The target is the sulfurtransferase TusE from Clostridia: MLPPVEQREAIKAKAEQRGINLTEDHWRLIEVSYAYYQKHQTICTLRKLIKLSGLEKKRIYQLFPGNPIGEISQITGLPMPKEC

The starting binder is a nanobody, numbered sequentially along its chain: QVQLQESGGGLVQAGGSLRLSCAAAGRLDDILRIGWFRQAPGKEREFVGTMGAVLGITYYADSVKGRFIISRDNAKNTVYLQMNSLKPEDTAVYYCAASELASPRAEDFAYWGQGTQVTVSS

Folding the sequences together gives this model.
């Protein structure tokens, strides 16, 4: 596993390729997803993202329009859950 | 069931440096952020900075940005606060805290240490 700083830079680079400039709120969602994956070996659901980030659903969709779970999976490299 | 213990406080002259330690024990699996707060006499507890438990992303209060650095030693389950260019207004009891949420708000931190005194003399 890459050192934390290299992981953060890789995520930032992928987000920029997708037109996303990562803010503090984006990183809160990414941190939740990484921690959830480390424990469960799958990316968390939207419900868990809301609960663990402290951000409302509306805000999450503002940060990642369309498919927040899918966008987070793409920029982090974390695998999408096959069945939720 | 998370225990936190601060150490490293003391008396230091203005312009000096000090490193605080926060040793963590217990069930750490669910911890998303570890942070530092401080409380000066007669004032409310103030956010100093936090670090994300997995990616190590740090956030700092404007008053300490550029002077304080949060780091960690995962082998020892210890988080550090390196305080540089200390000022008399940094005098406070410093608390280590941990949260199961990725939120910077103090009310979302469920686990707290007992605090360590830092006194900066002019």
């Amino acid at each position: 596993m890459l050192p934390p700083v290299e992981q953060r830079e890789a995520i930032k680079a992928k987000a920029e390729q997708r037109g996303i400039n990562l803010t503090e709120d984006h990183w809160r969602l990414i941190e939740v997803s990484y921690a959830y994956y480390q424990k469960h070996q799958t990316i968390c659901t939207l419900r868990k993202l809301i609960k663990l980030s402290g951000l409302e659903k509306k805000r999450i969709y503002q940060l990642f329009p369309g498919n927040p779970i899918g966008e987070i999976s793409q920029i982090t490299g974390l695998p999408m859950p096959k069945e939720c | 069931q998370v225990q936190l213990q601060e150490s490293g406080g003391g008396l230091v002259q203005a312009g000096g440096s000090l490193r605080l330690s926060c040793a963590a024990a217990g069930r750490l699996d669910d911890i998303l952020r570890i942070g530092w707060f401080r409380q000066a006499p007669g004032k409310e507890r103030e956010f100093v900075g936090t670090m994300g438990a997995v990616l190590g992303i740090t956030y700092y209060a404007d008053s300490v940005k550029g002077r304080f650095i949060i780091s960690r030693d995962n082998a020892k389950n210890t988080v550090y606060l390196q305080m540089n260019s200390l000022k008399p207004e940094d005098t406070a009891v410093y608390y280590c805290a941990a949260s199961e949420l990725a939120s910077p708000r103090a009310e979302d931190f469920a686990y707290w240490g007992q605090g360590t005194q830092v006194t900066v003399s002019s």

All structures and outcomes here are computed predictions, and none has been measured in an experiment.

The first mutant changes the nanobody's Asp29 to Ser, Ile57 to Thr and Phe109 to Tyr. Only Ile57, in CDR2, has lasting target contacts, with Arg8, Trp27 and Glu31. Would this tighten or loosen the grip? Neither, likely, so the starting design remains the baseline. Thr57 keeps those neighbours and adds hydrogen bonds to Glu31, which may only repay the cost of burying a polar group.

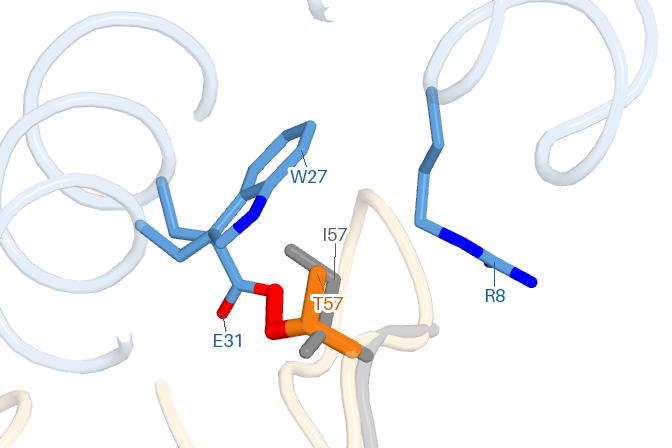
Ile57 to Thr beside the target's Arg8, Trp27 and Glu31, with the old side chain gray, the new one orange and the target blue. The close-ups each come from a single predicted structure, whose polar contacts are dashed; the text goes by what most predictions agree on, which may be fewer bonds.

The next mutant takes Leu55 to Tyr, Gly56 to Pro and Leu101 to Thr. Leu55 lies against the target's Gln7, Trp27, Glu31 and Tyr34, Gly56 grazes Arg8, and Leu101 meets Leu52. Does this bring stronger binding? No, predicted binding weakens sharply, and no reliable complex emerges. Tyrosine might crowd the site or proline distort CDR2, but the effects cannot be separated.

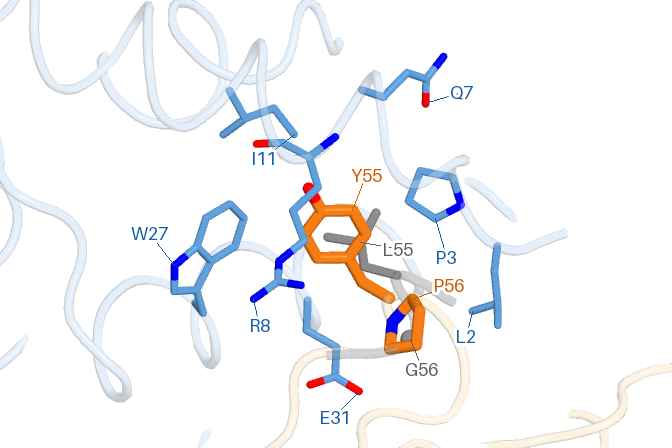
Leu55 to Tyr and Gly56 to Pro near the target's Gln7, Arg8, Trp27 and Glu31.

Now Leu101, the CDR3 residue touching the target's Leu52, goes to Ile alone. Does the binder become less sticky? No, it is predicted to become stickier, and this mutant becomes the baseline. Ile101 rests against the target's Ser53, while the binder's Tyr59 gains a hydrogen bond to Glu31. Branching nearer the backbone may seat the loop better, though contacts lost at the binder's Val54 and Leu55 leave the reason uncertain.

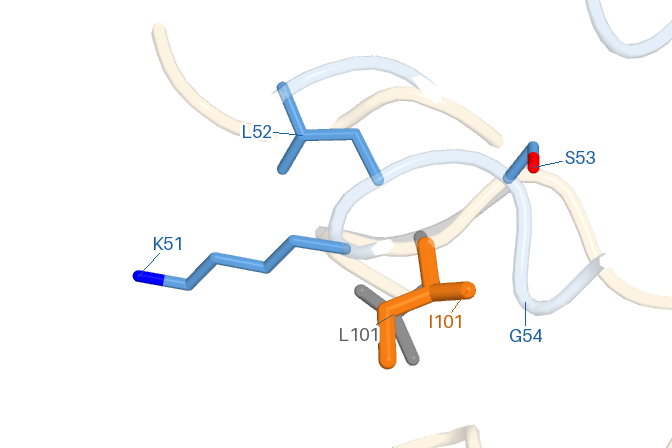
Leu101 to Ile beside the target's Lys51, Leu52, Ser53 and Gly54.

Consider Ile57 to Arg, Tyr59 to Lys and Ser103 to Arg. Ile57 contacts the target's Arg8, Trp27 and Glu31, Tyr59 meets Glu24 and Glu31, and Ser103 brushes Arg28 and Ser53. Will binding improve, suffer or hold? It likely suffers badly. Arg57 forms salt bridges with Glu24 and Glu31, but Lys59 loses touch with the target, and Arg103 sits against the like-charged Arg28, which loses its hydrogen bond from the binder's Ala102. The new bridges apparently cannot cover those losses.

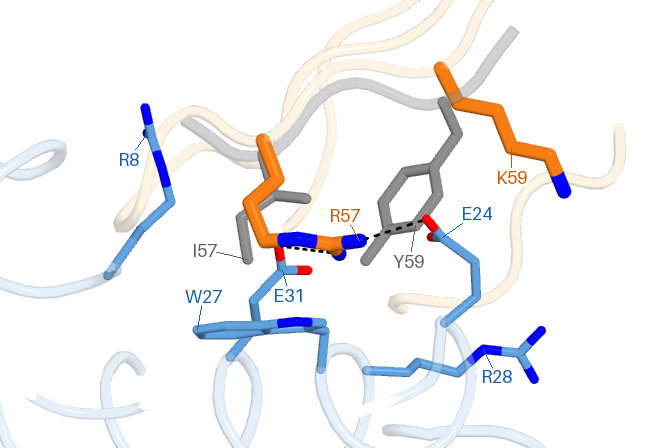
Ile57 to Arg and Tyr59 to Lys among the target's Arg8, Glu24, Trp27, Arg28 and Glu31.

Ala102 in CDR3 nestles against the target's Arg28, and its backbone hydrogen-bonds to both that residue and the backbone of Leu52. Would Ala102 to Leu tighten or loosen the grip? Loosen it greatly, by prediction, leaving no dependable binding arrangement. Backbone bonds need a close approach, which the larger side chain probably obstructs.

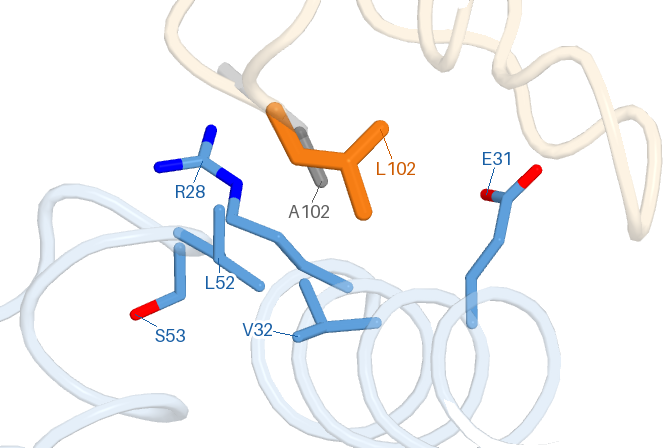
Ala102 to Leu amid the target's Arg28, Glu31, Val32, Leu52 and Ser53.

Another mutant combines Gly56 to Tyr, Ala102 to Asp and Ser103 to Asp. All three originals lie by target arginines, Gly56 at Arg8 and the others at Arg28. Does stronger binding result? No, computed binding is far weaker. Tyr56 reaches the target's Pro4, Asp103 forms a salt bridge with Arg28, and Asp102 keeps the backbone bonds. However, Asp102 also puts negative charge near the target's Glu31, a plausible penalty, and the binder's Tyr59 loses its bond to that glutamate.

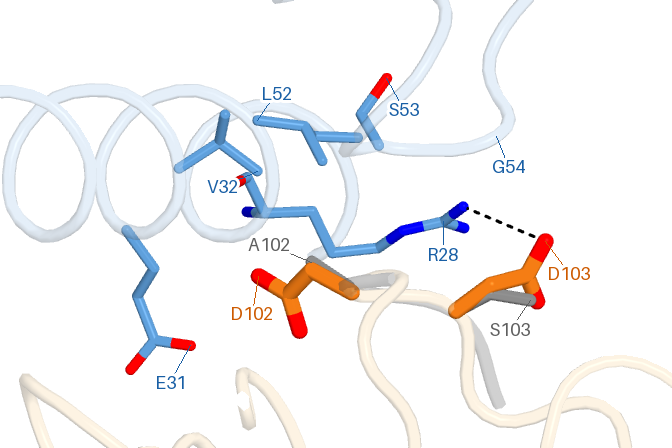
Ala102 to Asp and Ser103 to Asp near the target's Arg28, Glu31, Val32 and Leu52.

Next come Arg33 to Phe, Ala53 to Ser and Gly56 to Ala. Arg33, in CDR1, forms a salt bridge with the target's Glu31 but lies near Arg28; Ala53 has no lasting contact, and Gly56 skims Arg8. Is this binder less sticky? No, it is modelled as stickier, and all three mutations enter the baseline. Phe33 and Ala56 touch the target only lightly, while the backbones of the binder's Ser53 and Val54 now hydrogen-bond to Glu31. Relief of repulsion from Arg28, together with new partners for Glu31, may outweigh the lost bridge.

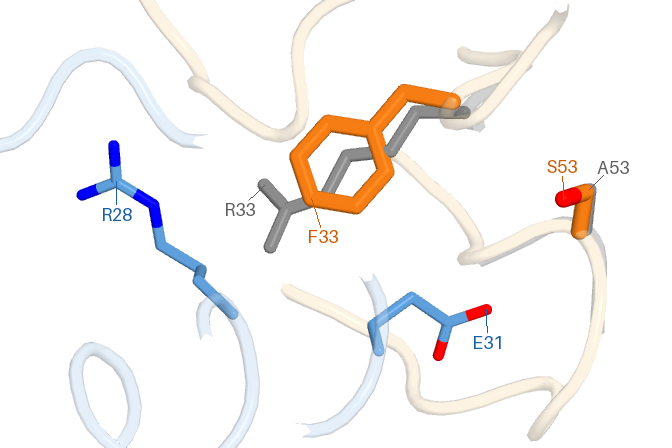
Arg33 to Phe and Ala53 to Ser with the target's Arg28 and Glu31.

Leu32 touches the target's Leu52, and Ile57 now leans on Arg8 and Trp27. Estimate whether Leu32 to Val with Ile57 to Thr improves, impairs or maintains binding. It likely impairs it. Val32 falls short of Leu52, and Thr57 hydrogen-bonds to Glu31 but loses Arg8. Threonine was tolerated earlier, which casts suspicion on the shorter Val32, although the baseline has since changed.

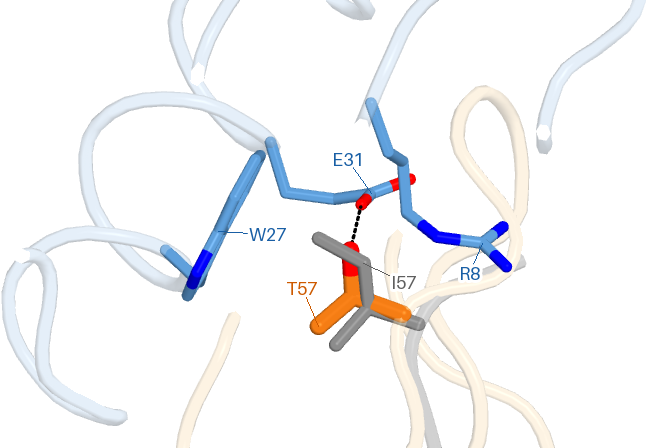
Ile57 to Thr facing the target's Arg8, Trp27 and Glu31.

Leu55 now contacts the target's Gln7, Trp27, Ile30, Glu31 and Tyr34, whereas Ser103 hardly reaches Arg28 and Ser53. Would Leu55 to Ser with Ser103 to Trp tighten or loosen the grip? It is expected to loosen it severely, with no credible complex. Serine would give up much nonpolar contact, and tryptophan may not fit beside CDR3's close approach.

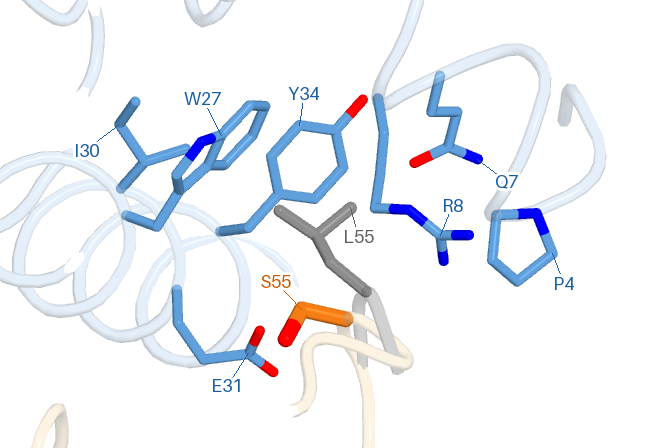
Leu55 to Ser, laid onto the earlier design's pose, among the target's Gln7, Trp27, Ile30, Glu31 and Tyr34.

Take Gly52 to Asn, Ala56 to Gly and Tyr59 to Ser. Gly52 and Ala56 both skirt the target's Glu31, while Tyr59 covers Glu24, Trp27 and Arg28. Does this strengthen binding? No, predicted binding drops steeply, and the nanobody finds no convincing placement. Losing the broad ring is one plausible cause, and crowding by Asn52 is another.

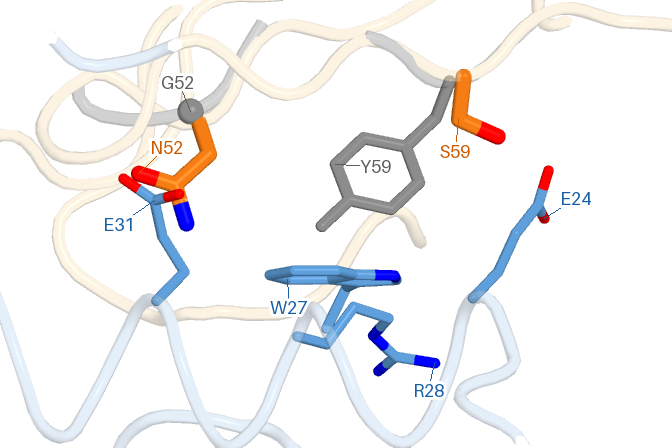
Tyr59 to Ser and Gly52 to Asn, laid onto the earlier design's pose, by the target's Glu24, Trp27, Arg28 and Glu31.

A further mutant changes Asp29 to Asn, Ile57 to Ala and Tyr59 to Asn. Asp29 just reaches the target's Lys39, while the other two span Arg8, Glu24, Trp27 and Arg28. Does the binder become less sticky? Yes, much less, according to the prediction, which yields no trustworthy complex. Shrinking both CDR2 residues probably strips the cover from the target's Trp27.

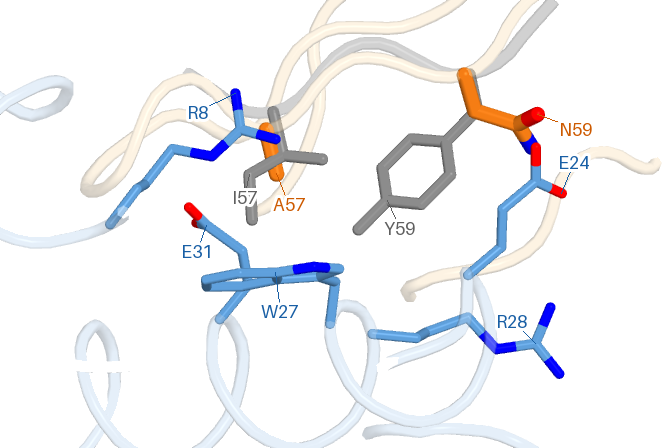
Ile57 to Ala and Tyr59 to Asn around the target's Arg8, Glu24, Trp27 and Arg28.

Val54 sits against the target's Tyr34, Ala35 and Gln38, Ala56 grazes Pro4, Arg8 and Glu31, and Ala102 bonds to Arg28 and Leu52. Do Val54 to Asn, Ala56 to Val and Ala102 to Gly improve, impair or maintain binding? They likely impair it heavily, and the docking becomes unreliable. Asparagine may suit Val54's largely nonpolar patch poorly, valine may crowd position 56, and glycine may slacken CDR3.

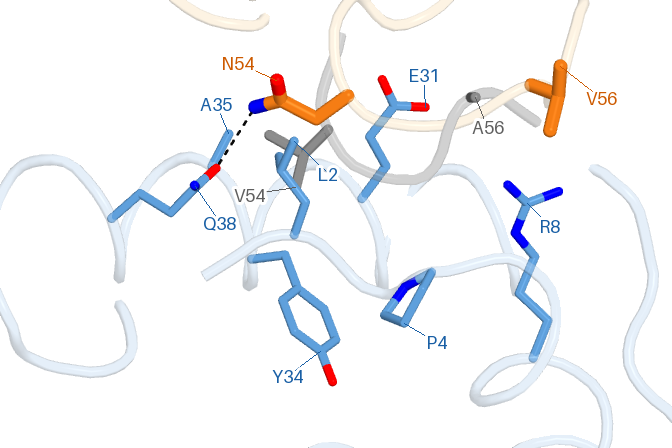
Val54 to Asn and Ala56 to Val near the target's Pro4, Arg8, Tyr34, Ala35 and Gln38.

Leu32, still in contact with the target's Leu52, now goes to Lys alone. Would the grip tighten or loosen? The modelled grip loosens greatly. Lys32 lies against the target's Ala35 without forming a salt bridge, and the binder's Ile101 loses the target's Ser53. This spot seems to prefer a hydrocarbon side chain to an unpaired charge.

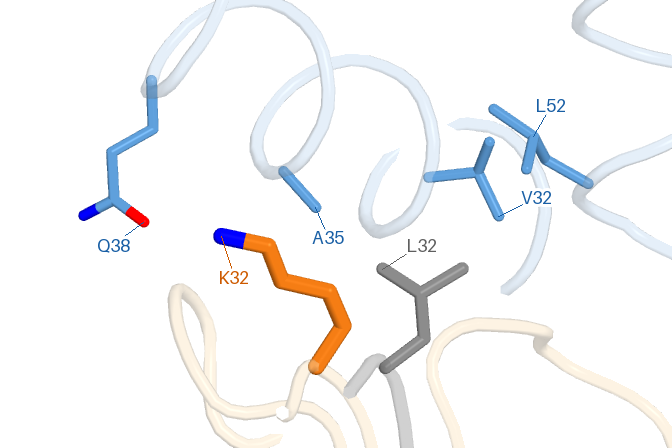
Leu32 to Lys beside the target's Val32, Ala35, Gln38 and Leu52.

Asp30 forms a salt bridge with the target's Lys39, Ile57 meets Arg8 and Trp27, and Ala102 holds Arg28 and Leu52. Do Asp30 to Lys, Ile57 to Asp and Ala102 to His bring stronger binding? No, computed binding is much weaker, with no well-defined complex. Each is suspect: Lys30 would repel Lys39, Asp57 would lie near the target's Glu31, and histidine is bulky for position 102.

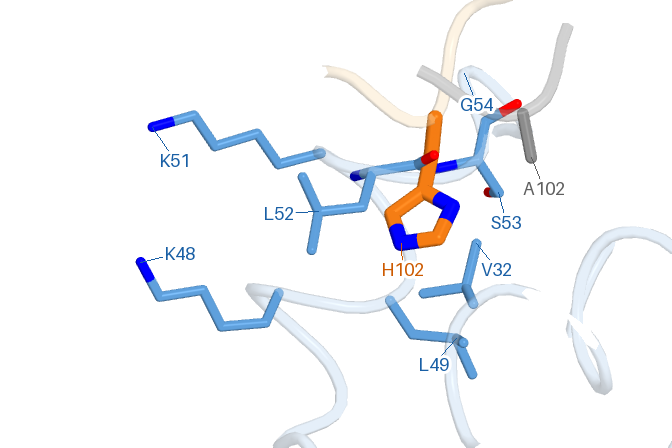
Ala102 to His, laid onto the earlier design's pose, near the target's Val32, Lys51, Leu52 and Ser53.

Now try Ile57 to Val and Pro104 to Leu. Ile57 rests on the target's Arg8 and Trp27, and Pro104 only brushes Arg28. Does the binder become less sticky? No, it is predicted to be stickier, and both mutations join the baseline. Val57 keeps both neighbours and adds Glu31, including a hydrogen bond from its own backbone. Leu104 grazes the target's Glu24, and the binder's Tyr59 bonds to the backbone of Arg28. A slightly smaller side chain may let CDR2 settle closer, or removing proline may relax CDR3.

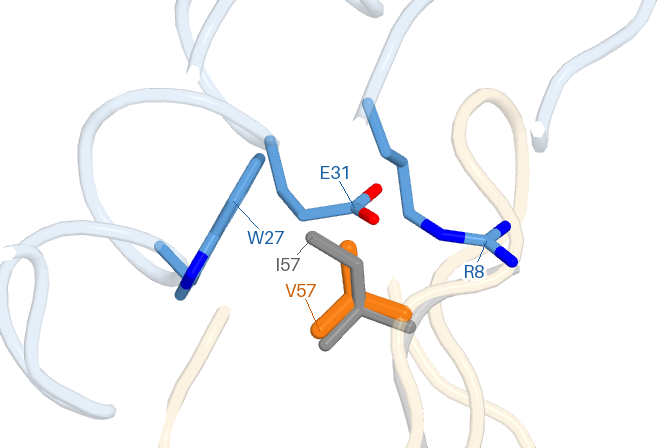
Ile57 to Val against the target's Arg8, Trp27 and Glu31.

Neither Asp108 nor Ala110 in CDR3 keeps contact with the target. Estimate what Asp108 to Tyr with Ala110 to Gly does to binding. It likely maintains it, so the baseline stands. Tyr108 just skims the target's Gly54 and Gly110 touches nothing, suggesting that both are too peripheral to matter.

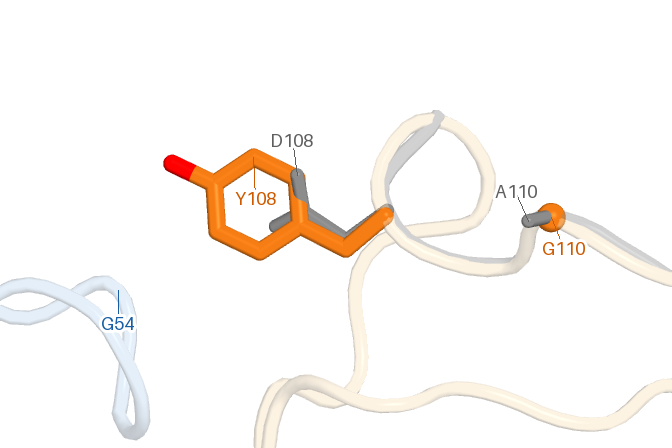
Asp108 to Tyr and Ala110 to Gly with the target's Gly54.

Tyr59 covers the target's Glu24, Trp27 and Arg28 and hydrogen-bonds to the last one's backbone, while Leu104 lightly meets Glu24. Would Tyr59 to Phe with Leu104 to Ile tighten or loosen the grip? Probably neither, and the baseline is kept. Phe59 loses the hydrogen bond but retains all three neighbours, and Ile104 makes no lasting contact. The ring appears to matter more than its hydroxyl.

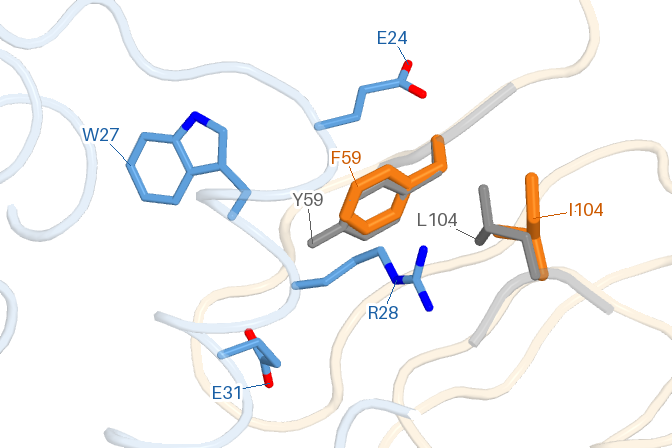
Tyr59 to Phe and Leu104 to Ile near the target's Glu24, Trp27, Arg28 and Glu31.

Ile101 rests against the target's Ser53, and Ser103 brushes that residue and Arg28. Does Ile101 to Val with Ser103 to Leu strengthen binding? No, predicted binding weakens greatly. Val101 shifts to the target's Leu52, and Leu103 lies against Ser53 and Gly54. The contacts do not readily explain so large a loss.

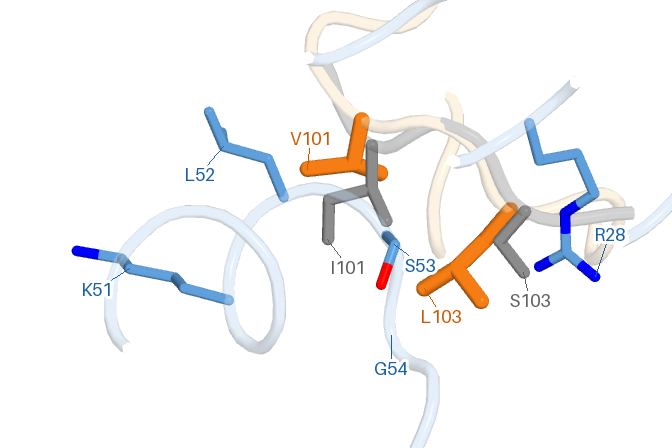
Ile101 to Val and Ser103 to Leu by the target's Arg28, Leu52, Ser53 and Gly54.

Ala56 now hydrogen-bonds through its backbone to the target's Arg8, and Ser103 still skirts Arg28 and Ser53. With Ala56 to Asp and Ser103 to Gln, is the binder less sticky? Yes, it is expected to be less sticky. Asp56 touches the target's Pro4 but loses the Arg8 bond. Gln103 hydrogen-bonds to Arg28 and the backbone of Gly54, yet the binder's Ile101 loses Ser53. The new bonds apparently fail to replace the displaced contacts.

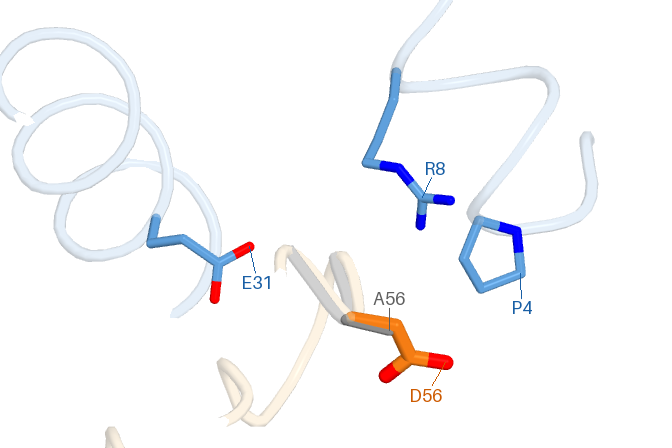
Ala56 to Asp near the target's Pro4, Arg8 and Glu31.

The best design carries Arg33 to Phe, Ala53 to Ser, Gly56 to Ala, Ile57 to Val, Leu101 to Ile and Pro104 to Leu. It is predicted to bind far better than the start, with a confidently modelled interface: QVQLQESGGGLVQAGGSLRLSCAAAGRLDDILFIGWFRQAPGKEREFVGTMGSVLAVTYYADSVKGRFIISRDNAKNTVYLQMNSLKPEDTAVYYCAASEIASLRAEDFAYWGQGTQVTVSS

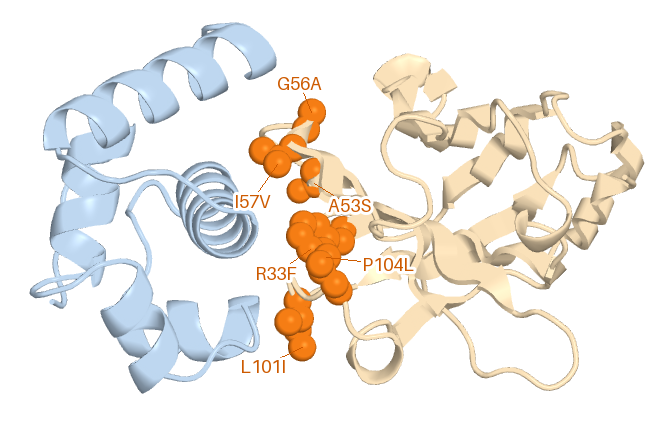
The final complex, with the target pale blue, the binder pale orange and side chains that differ from the start as orange spheres.

The predictions favor a largely nonpolar CDR2 laid against the target's helices: Val54 at Tyr34, Ala35 and Gln38, Leu55 at Gln7, Glu31 and Tyr34, a compact branched residue at 57 against Arg8 and Trp27, and an aromatic ring at 59 over Glu24, Trp27 and Arg28. In CDR3 they favor Ile101 against the target's Ser53 and a small Ala102 whose backbone can reach Arg28 and Leu52. The target's Arg8 and Glu31 are met by backbone hydrogen bonds, while the binder's Asp30 keeps a salt bridge to Lys39.

The clearest things to avoid are bulk at binder position 102 and lysine in place of Leu32. Losing the ring at 59, replacing Leu55, going beyond alanine at 56 and enlarging Ser103 also accompany weaker predicted binding, though only in combination with other mutations. Added salt bridges do not rescue the mutants that gain them, so the predictions favor close fit over extra charge.